The starting design was an 81-residue helical minibinder, modelled with its first two helices lying against a helical surface of the target, an AGRL2-4 GAIN subdomain A domain-containing protein from Euteleostomi. All structures and outcomes described here were predicted by computer, and none was tested experimentally.

Target sequence: MKSGEMAANIARELAEHTKNHLYAGDITYSVSAMVQLVNLLDVQLRNLTPGGKDSAARSLNKAMVETVNNLLQPQALNAWRDLNASEQQRAATKLLDTVEDSAFVLADNLLKTDIVRENTDNIRKGQIS

Starting binder sequence: PLTLRDLMADWVLERLAEILGPDDDEGKLMVVKLEIHHAKKAARRAADDDGDEERRRYYERRTDEAEAERERIERRLRRRR

Structure prediction before any mutation:
């Protein structure tokens, strides 16, 4: 299994984990894991063919968006609030930076409709809750 | 014009504001600090990486507005002491 596909698989597992009930430690862990996965993907994408690069990057990007969405669901609110203000600031800043820093890869390798769909689902769930 | 990167960052920031910025000044302060951080970084990226002067000025304006809001919030918090 190539390193890019391994990172996508790990990211997929992270997305599944964050669907469950979250605790404060899950917030900090998930954000730190995402930072590491983006860094790993950046290195690996330099070595992939266009087709392989597209597939691994799409899988990672989808899993990352799902993970971000799960961390920002109403049911994650208690996990965030259990962090003190300094921890909240650090985790939120890292989360924002990670998404922003990885967006160049996302723009190159994602269909725009996938991004729109993920945002719409998150907004709908937030309004219902 | 805003890029996909800008749209994704704004989406995350909006969601974080809903989670972290309750309707009190302490939460609002945390959110505005995130906005300042993001807008400064986006302005630097627009200038240094993309050479996009229009986007740089847009984010510099967002930074200035957020700094002004931070000052207003901090003044309110000081008066409550």
């Amino acid at each position: 299994m190539k390193s890019g596909e391994m990172a996508a698989n790990i990211a997929r597992e992270l997305a599944e984990h964050t669907k469950n009930h979250l605790y404060a430690g899950d917030i900090t862990y998930s954000v730190s894991a995402m930072v590491q996965l983006v860094n790993l993907l950046d290195v690996q994408l330099r070595n992939l063919t266009p087709g392989g690069k597209d597939s691994a990057a799409r899988s990672l990007n989808k899993a990352m968006v799902e993970t971000v969405n799960n961390l920002l669901q109403p049911q994650a609110l208690n996990a965030w609030r259990d962090l003190n203000a300094s921890e909240q600031q650090r985790a939120a800043t890292k989360l924002l930076d990670t998404v922003e820093d990885s967006a160049f890869v996302l723009a190159d390798n994602l269909l725009k409709t996938d991004i729109v769909r993920e945002n719409t689902d998150n907004i709908r769930k937030g309004q219902i809750s | 014009p805003l890029t996909l990167r800008d749209l994704m960052a704004d989406w995350v920031l909006e969601r974080l504001a809903e989670i972290l910025g309750p309707d009190d000044d302490e939460g609002k302060l945390m959110v505005v600090k995130l906005e300042i951080h993001h807008a400064k970084k986006a302005a630097r990226r627009a200038a240094d990486d993309d050479g996009d002067e229009e986007r740089r000025r847009y984010y510099e304006r967002r930074t200035d507005e957020a700094e002004a809001e931070r000052e207003r919030i901090e003044r309110r918090l000081r008066r409550r002491r």

Binder helix 1 supplied most of the nonpolar contact. Its Val12 rested on target Leu96 and Val99, while its Leu16, Ile19 and Leu20 gathered around target Trp80. On binder helix 2, Met30 and Leu34 covered the target stretch from Ala85 to Thr93. Farther along that helix, His37, His38, Lys41 and Arg45 faced an acidic patch made of target Asp97, Glu100 and Asp101. Each candidate was made from the best design so far, called the parent sequence, and compared with it.

The first candidate changed Lys33 to Ile and Leu34 to Phe in helix 2. Lys33 had lain against target Gln89, and Leu34 against target Ala92 and Thr93. Predicted binding was much weaker. Ile33 still met Gln89, but Phe34 left Thr93 and sat on target Gln88, Gln89 and Ala92. The ring may have been too bulky for the leucine's place, although the effects of the two edits could not be separated.

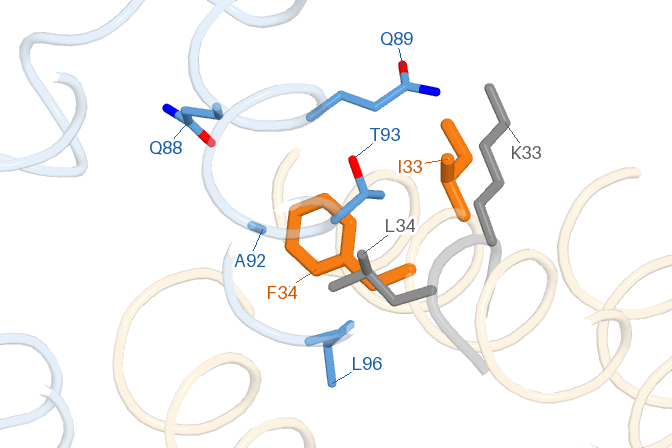
Lys33 to Ile and Leu34 to Phe near target Gln89, Ala92 and Thr93, with old side chains in gray, new ones in orange and target residues in blue. In every panel, a dashed line is a polar contact in that particular model; a bond that most other predictions lack is treated as absent in the text.

Next came Glu14 to Ala, at a helix 1 position with no lasting contact with the target. Predicted binding was essentially unchanged, and the parent sequence stayed. Alanine made no contact either, which suggested that this side chain mattered little to the interface.

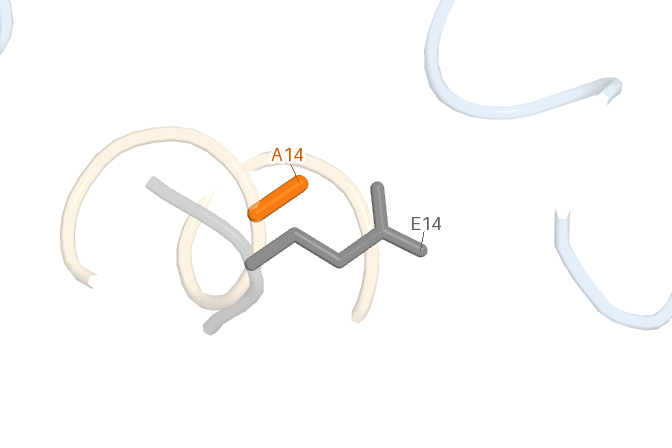
Glu14 to Ala, with no target residue near enough to show.

Another candidate changed only Lys33 to Glu, reversing the charge of the residue that leaned on target Gln89. Binding was predicted to be stronger, and this became the parent sequence. Glu33 only grazed Gln89, while binder Met8 lost target Leu106 and binder Trp11 lost target Val68. The contacts did not explain the gain. One possibility was a better balance of charge on helix 2, which carried many basic residues.

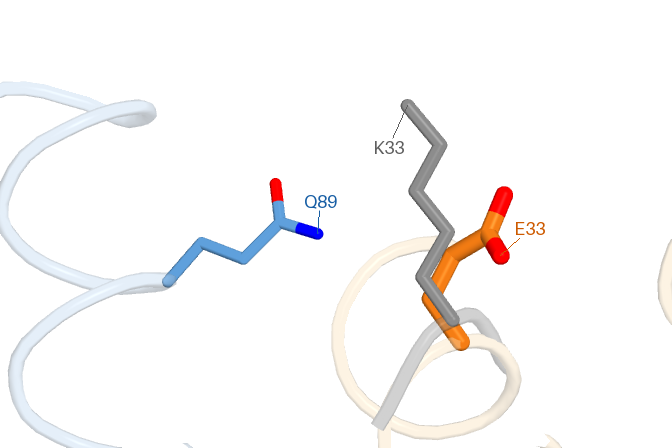
Lys33 to Glu beside target Gln89.

Lys41 to Glu was paired with Ala42 to His in helix 2. Lys41 had formed salt bridges with target Asp97 and Asp101, and Ala42 had just reached target Glu100. The pair made predicted binding much weaker. Glu41 had no stable partner, and although His42 hydrogen-bonded to Glu100, binder Arg5 lost its bond to that residue's backbone. An acid facing an acidic patch was probably unfavorable, but the larger residue at position 42 may have shared the blame.

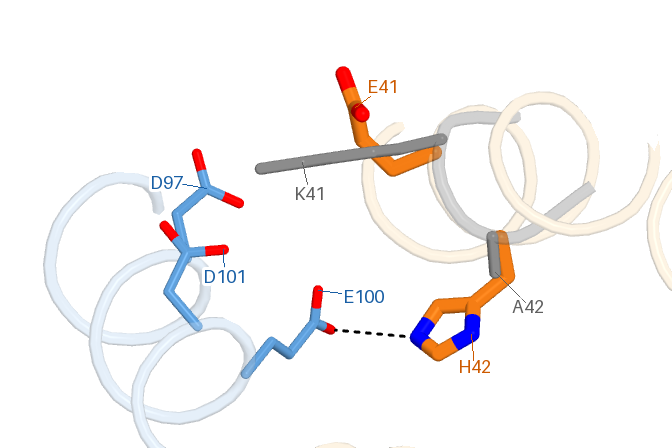
Lys41 to Glu and Ala42 to His opposite target Asp97, Glu100 and Asp101.

In helix 1, Arg5 to Trp was combined with Ala9 to Trp. Arg5 had hydrogen-bonded to the backbone of target Glu100 and lain along that residue and Ala103, while Ala9 had brushed target Leu96. This candidate was predicted to bind far more weakly. Trp5 kept the packing without the hydrogen bond, and Trp9 pressed on Leu96 and Glu100. Elsewhere, binder Asp23 lost a salt bridge to target Arg81, and binder His37 came off target Thr93. The large rings seemed to disturb how the helices sat.

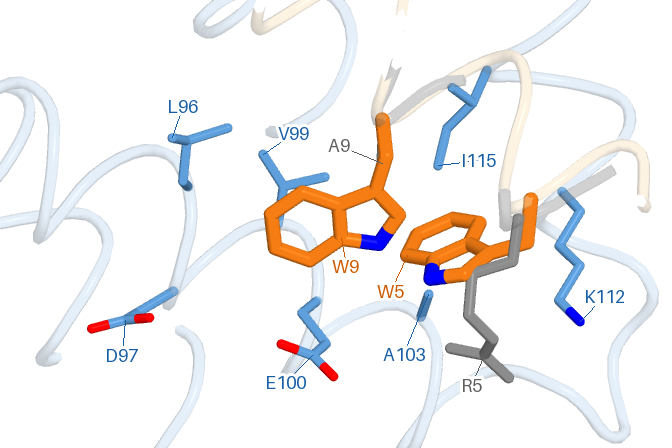
Arg5 to Trp and Ala9 to Trp near target Leu96, Glu100 and Ala103, with the old binder superimposed on the new pose.

The next edits were Glu33 to Leu and Leu34 to Trp. Glu33 had been in slight contact with target Gln89, and Leu34 had covered target Ala92 and Thr93. Much weaker predicted binding followed. Leu33 hardly reached Gln89, Trp34 traded Thr93 for Gln89, and binder Ile19 and Met30 lost target Trp80 and Ala85, respectively. Both aromatic replacements of Leu34 had now given up Thr93, suggesting limited room there, though each had come with an edit at position 33.

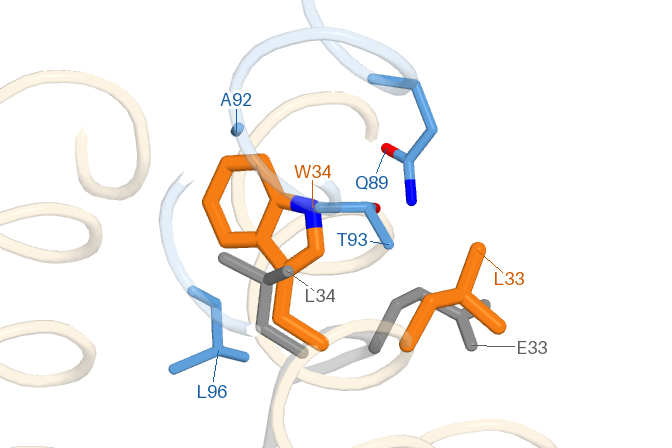
Glu33 to Leu and Leu34 to Trp near target Gln89, Ala92 and Thr93.

One candidate joined Leu16 to Phe with Lys41 to Glu. Leu16 had nestled among target Leu72, Trp80 and Ala92, and Lys41 had paired with target Asp97 and Asp101. Predicted binding stayed about level, so neither edit was kept. Glu41 again lost the salt bridges, while Phe16 held the leucine's contacts and added target Leu95. Extra nonpolar burial may have offset the lost charge pairing, or Glu41 may have cost less than its earlier pairing with His42 implied.

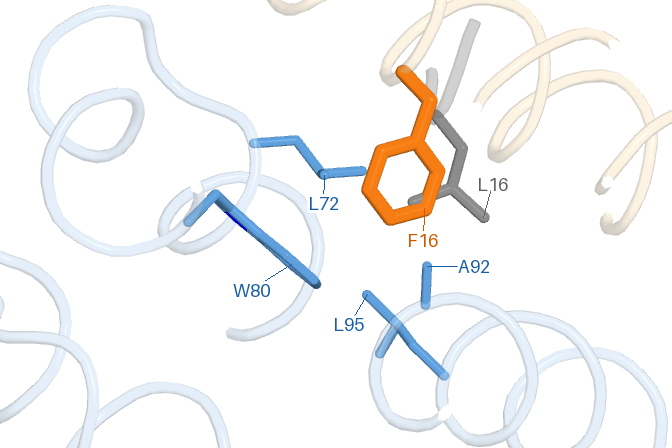
Leu16 to Phe among target Leu72, Trp80, Ala92 and Leu95.

Ala9 to Gly removed a helix 1 methyl group that had lightly touched target Leu96. The prediction was for weaker binding. Gly9 remained at the fringe of target Leu96 and Glu100, and some contacts appeared elsewhere, so lost packing was no clear explanation. Glycine makes a backbone more flexible than alanine does, and it may have made the helix less stable.

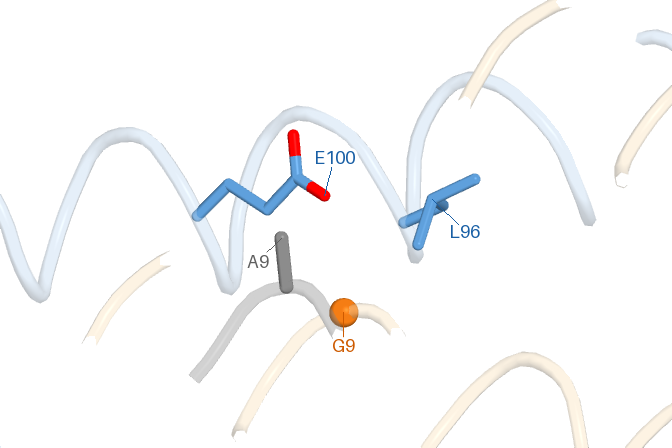
Ala9 to Gly beside target Leu96 and Glu100.

Val12 to Asp and Leu20 to Tyr were then made together in helix 1. In the parent sequence, Val12 had touched target Leu72, Leu96 and Val99, and Leu20 had touched target Trp80 and Gln88. Predicted binding was far weaker. The binder could not be placed reliably on the target, so no new contacts could be read. Burying a charged aspartate among nonpolar side chains is costly and was a likely cause, though the larger tyrosine could also have interfered.

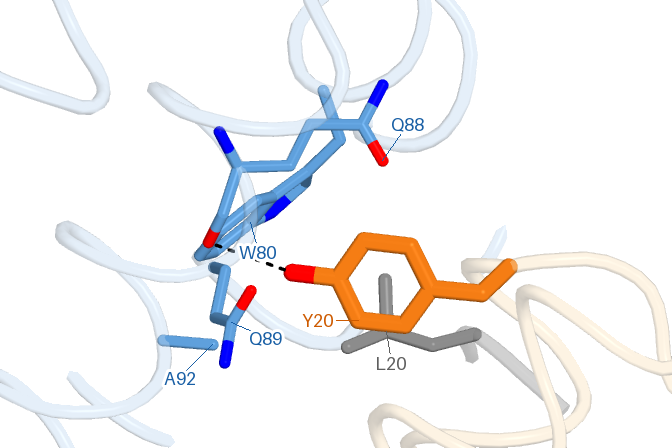
Leu20 to Tyr near target Trp80, Gln88, Gln89 and Ala92.

The following candidate carried Ile19 to Leu and Met30 to Phe. Ile19, in helix 1, had met target Leu72, Leu77 and Trp80, while Met30, in helix 2, had met target Ala85, Gln88 and Gln89. There was little change in predicted binding, and the parent sequence was retained. Leu19 exchanged Trp80 for target Pro74, and Phe30 exchanged Ala85 for target Ala92. The result could have reflected either two harmless edits or opposing effects that cancelled.

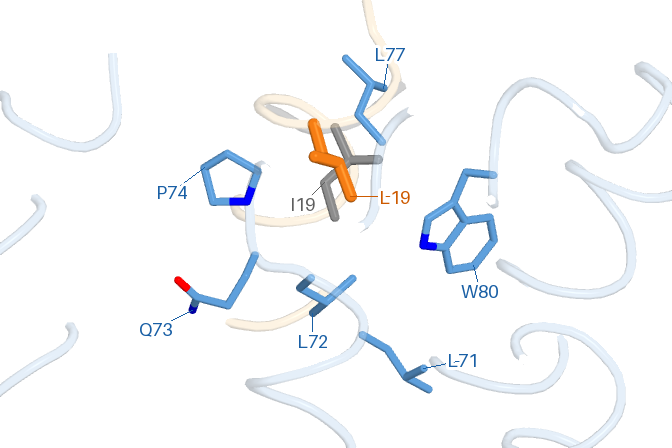
Ile19 to Leu near target Leu72, Pro74, Leu77 and Trp80.

Leu7 to Glu was tried with Val12 to Leu, both in helix 1. Leu7 had only skimmed target Gln127, whereas Val12 had sat among target Leu72, Leu96 and Val99. Modelled binding came out weaker. Glu7 found no regular partner, and Leu12 kept the valine's contacts and added target Leu95, but binder Asp23 lost its salt bridge to target Arg81. The longer leucine may have nudged the helix out of place, although a cost from the new negative charge could not be excluded.

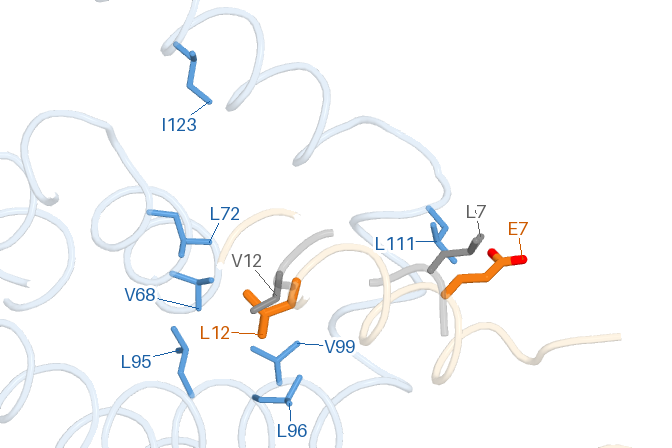
Leu7 to Glu and Val12 to Leu, with target residues including Leu72, Leu95, Leu96 and Val99.

Arg5 to His altered the residue that lay along target Glu100 and Ala103 and bonded to the Glu100 backbone. It gave weaker predicted binding. His5 preserved the hydrogen bond and the Ala103 contact but no longer lay against Glu100, and the bridge from binder Asp23 to target Arg81 disappeared. Histidine is shorter than arginine and mostly neutral. Taken with the earlier tryptophan, it suggested that a long, positive side chain suited this edge of the acidic patch.

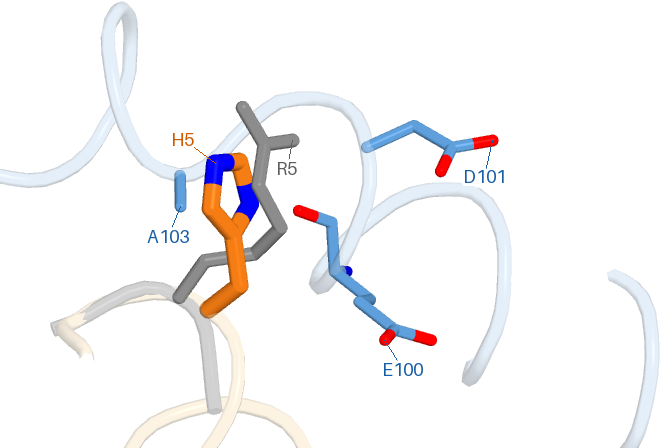
Arg5 to His near target Glu100, Asp101 and Ala103.

Leu16 to Ala shortened the side chain lodged between target Leu72, Trp80 and Ala92. Predicted binding weakened. Ala16 scarcely reached Leu72, the binder shifted on the target, and its Ile19 and Met30 lost target Trp80 and Ala85, respectively. Position 16 apparently needed enough nonpolar bulk to seat the helix, which leucine and phenylalanine could both provide.

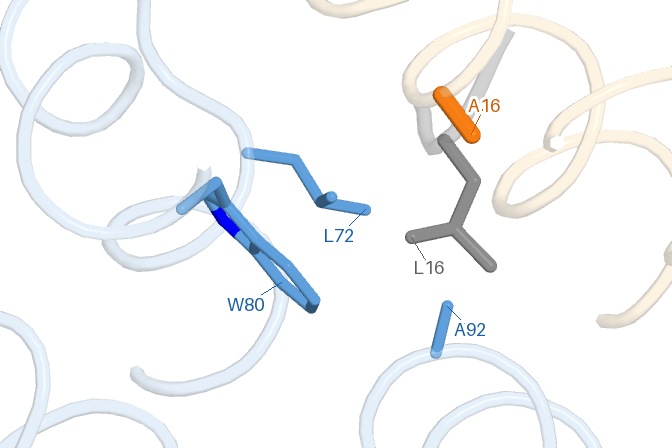
Leu16 to Ala beside target Leu72, Trp80 and Ala92.

A further candidate combined Leu7 to Arg with Lys41 to Arg. Leu7 had made glancing contact with target Gln127, and Lys41 had bridged to target Asp97 and Asp101. Predicted binding was stronger, and both edits joined Glu33 in the parent sequence. Arg7 made no persistent contact. Arg41 lay against Asp97 and formed salt bridges with target Asp97, Glu100 and Asp101. Its broad, charged guanidinium group, able to span neighboring acids, was the likelier source of the gain, but neither edit was tested alone.

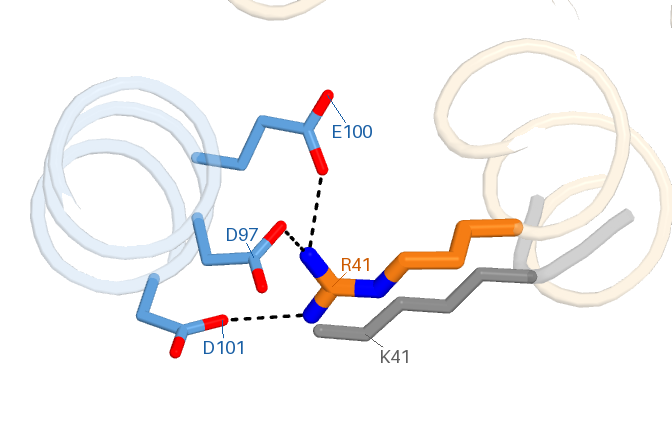
Lys41 to Arg opposite target Asp97, Glu100 and Asp101.

Ile19 to Leu was then made by itself, at the position touching target Leu72, Leu77 and Trp80. Binding was predicted to be much weaker. Leu19 kept those partners and added target Pro74, but binder Leu20 lost target Gln88 and binder Met30 lost target Ala85. Moving the side chain's branch point may have displaced these neighbors, though the contact changes looked small for so large a drop. The earlier neutral result, from a different parent sequence, may have depended on Phe30.

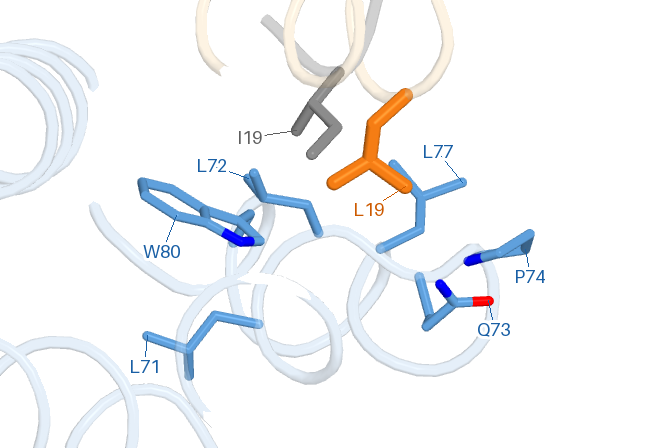
Ile19 to Leu among target Leu72, Pro74, Leu77 and Trp80.

Ala9 to Gly was next paired with Glu18 to Asp in helix 1. Ala9 had been just within reach of target Leu96 and Glu100, and Glu18 had no regular target partner. The result was weaker predicted binding. Contacts at both positions stayed as they were. Each new residue favors a helix less than the one it replaced, so a less stable helix was plausible, in line with the result for glycine alone.

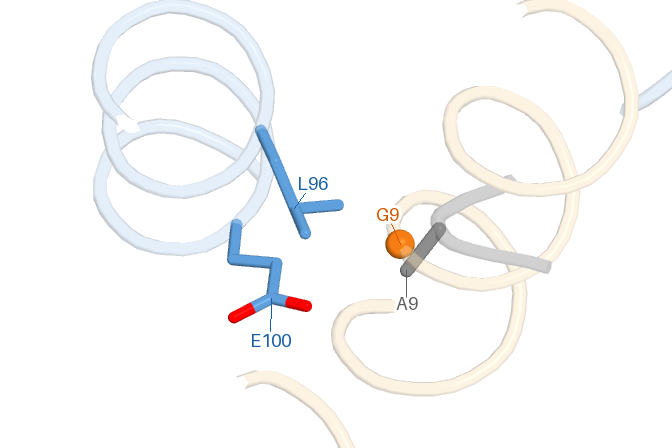
Ala9 to Gly near target Leu96 and Glu100.

Arg41 to Tyr replaced the helix 2 residue that bridged target Asp97, Glu100 and Asp101. Predicted binding was weaker than for the parent sequence. Tyr41 rested on Glu100 and hydrogen-bonded to Asp101, but the salt bridges were gone, as was the one from binder Arg45 to Glu100. A neutral ring probably could not replace the attraction between opposite charges.

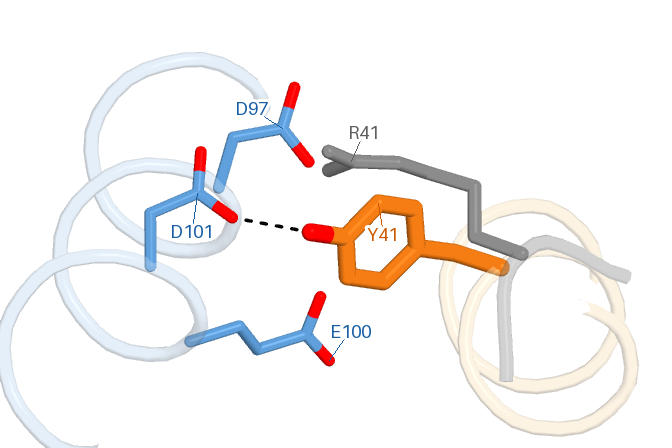
Arg41 to Tyr opposite target Asp97, Glu100 and Asp101.

Another candidate combined Ile19 to Leu with Arg79 to Ala. Ile19 had contacted target Leu72, Leu77 and Trp80, while Arg79, in binder helix 3, had no lasting target contact. Computed binding was weaker. Ala79 stayed out of contact, and Leu19 again added target Pro74 while binder Leu20 and Met30 lost target Gln88 and Ala85. Binder Leu4 and Met8 gained some packing. The repeated losses pointed to Leu19 as the probable cause.

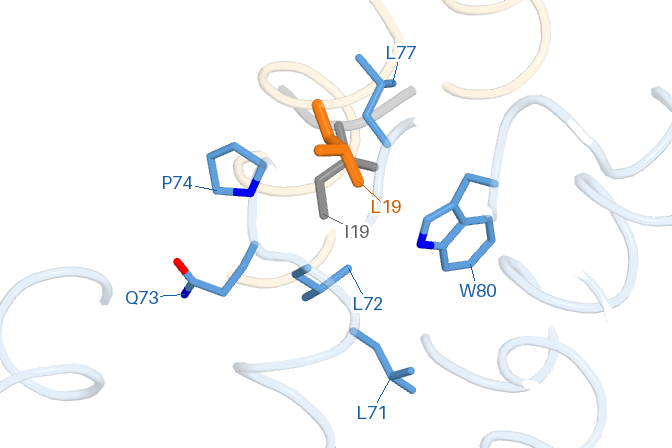
Ile19 to Leu near target Leu72, Pro74, Leu77 and Trp80, with the old binder superimposed on the new pose.

The best design overall carried Leu7 to Arg, Lys33 to Glu and Lys41 to Arg. Its interface was modelled with confidence, and its predicted binding was stronger than that of the starting design.

Final binder sequence: PLTLRDRMADWVLERLAEILGPDDDEGKLMVVELEIHHAKRAARRAADDDGDEERRRYYERRTDEAEAERERIERRLRRRR

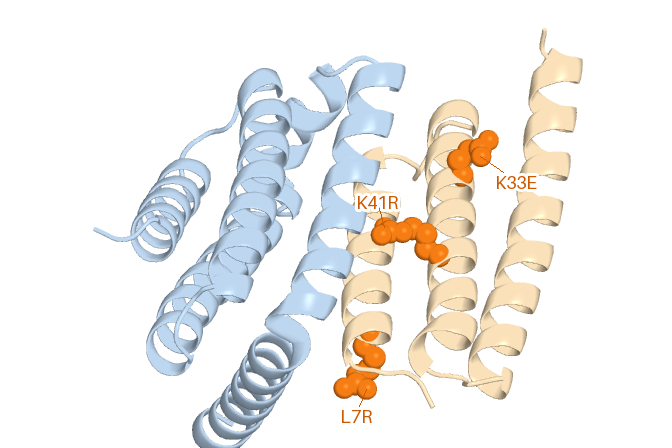
The whole final complex, with the target in pale blue, the binder in pale orange and the side chains that differ from the start as orange spheres.

Against this target, the predictions favored a closely fitted nonpolar face beside a positively charged one. Binder Val12, Leu16, Ile19 and Leu20 covered the target surface around Leu72, Trp80 and Leu96, supported by binder Met30 and Leu34. Position 12 appeared to suit a compact nonpolar residue, position 16 a large one, position 19 isoleucine and position 34 leucine. At target Asp97, Glu100 and Asp101, the favored arrangement was binder Arg41 flanked by His37, His38 and Arg45, with Arg5 reaching in from helix 1. Glutamate was preferred to lysine at binder position 33, despite making little contact.

The predictions disfavored glycine at binder position 9, alanine at 16, leucine at 19 alongside Met30, and generally the loss of positive charge at 5 or 41. Paired edits also argued, less directly, against aspartate or leucine at 12 and bulky rings at 5, 9 and 34. Added contacts often failed to strengthen predicted binding, so the side chains to favor were those that matched the local shape and charge while leaving their neighbors in place.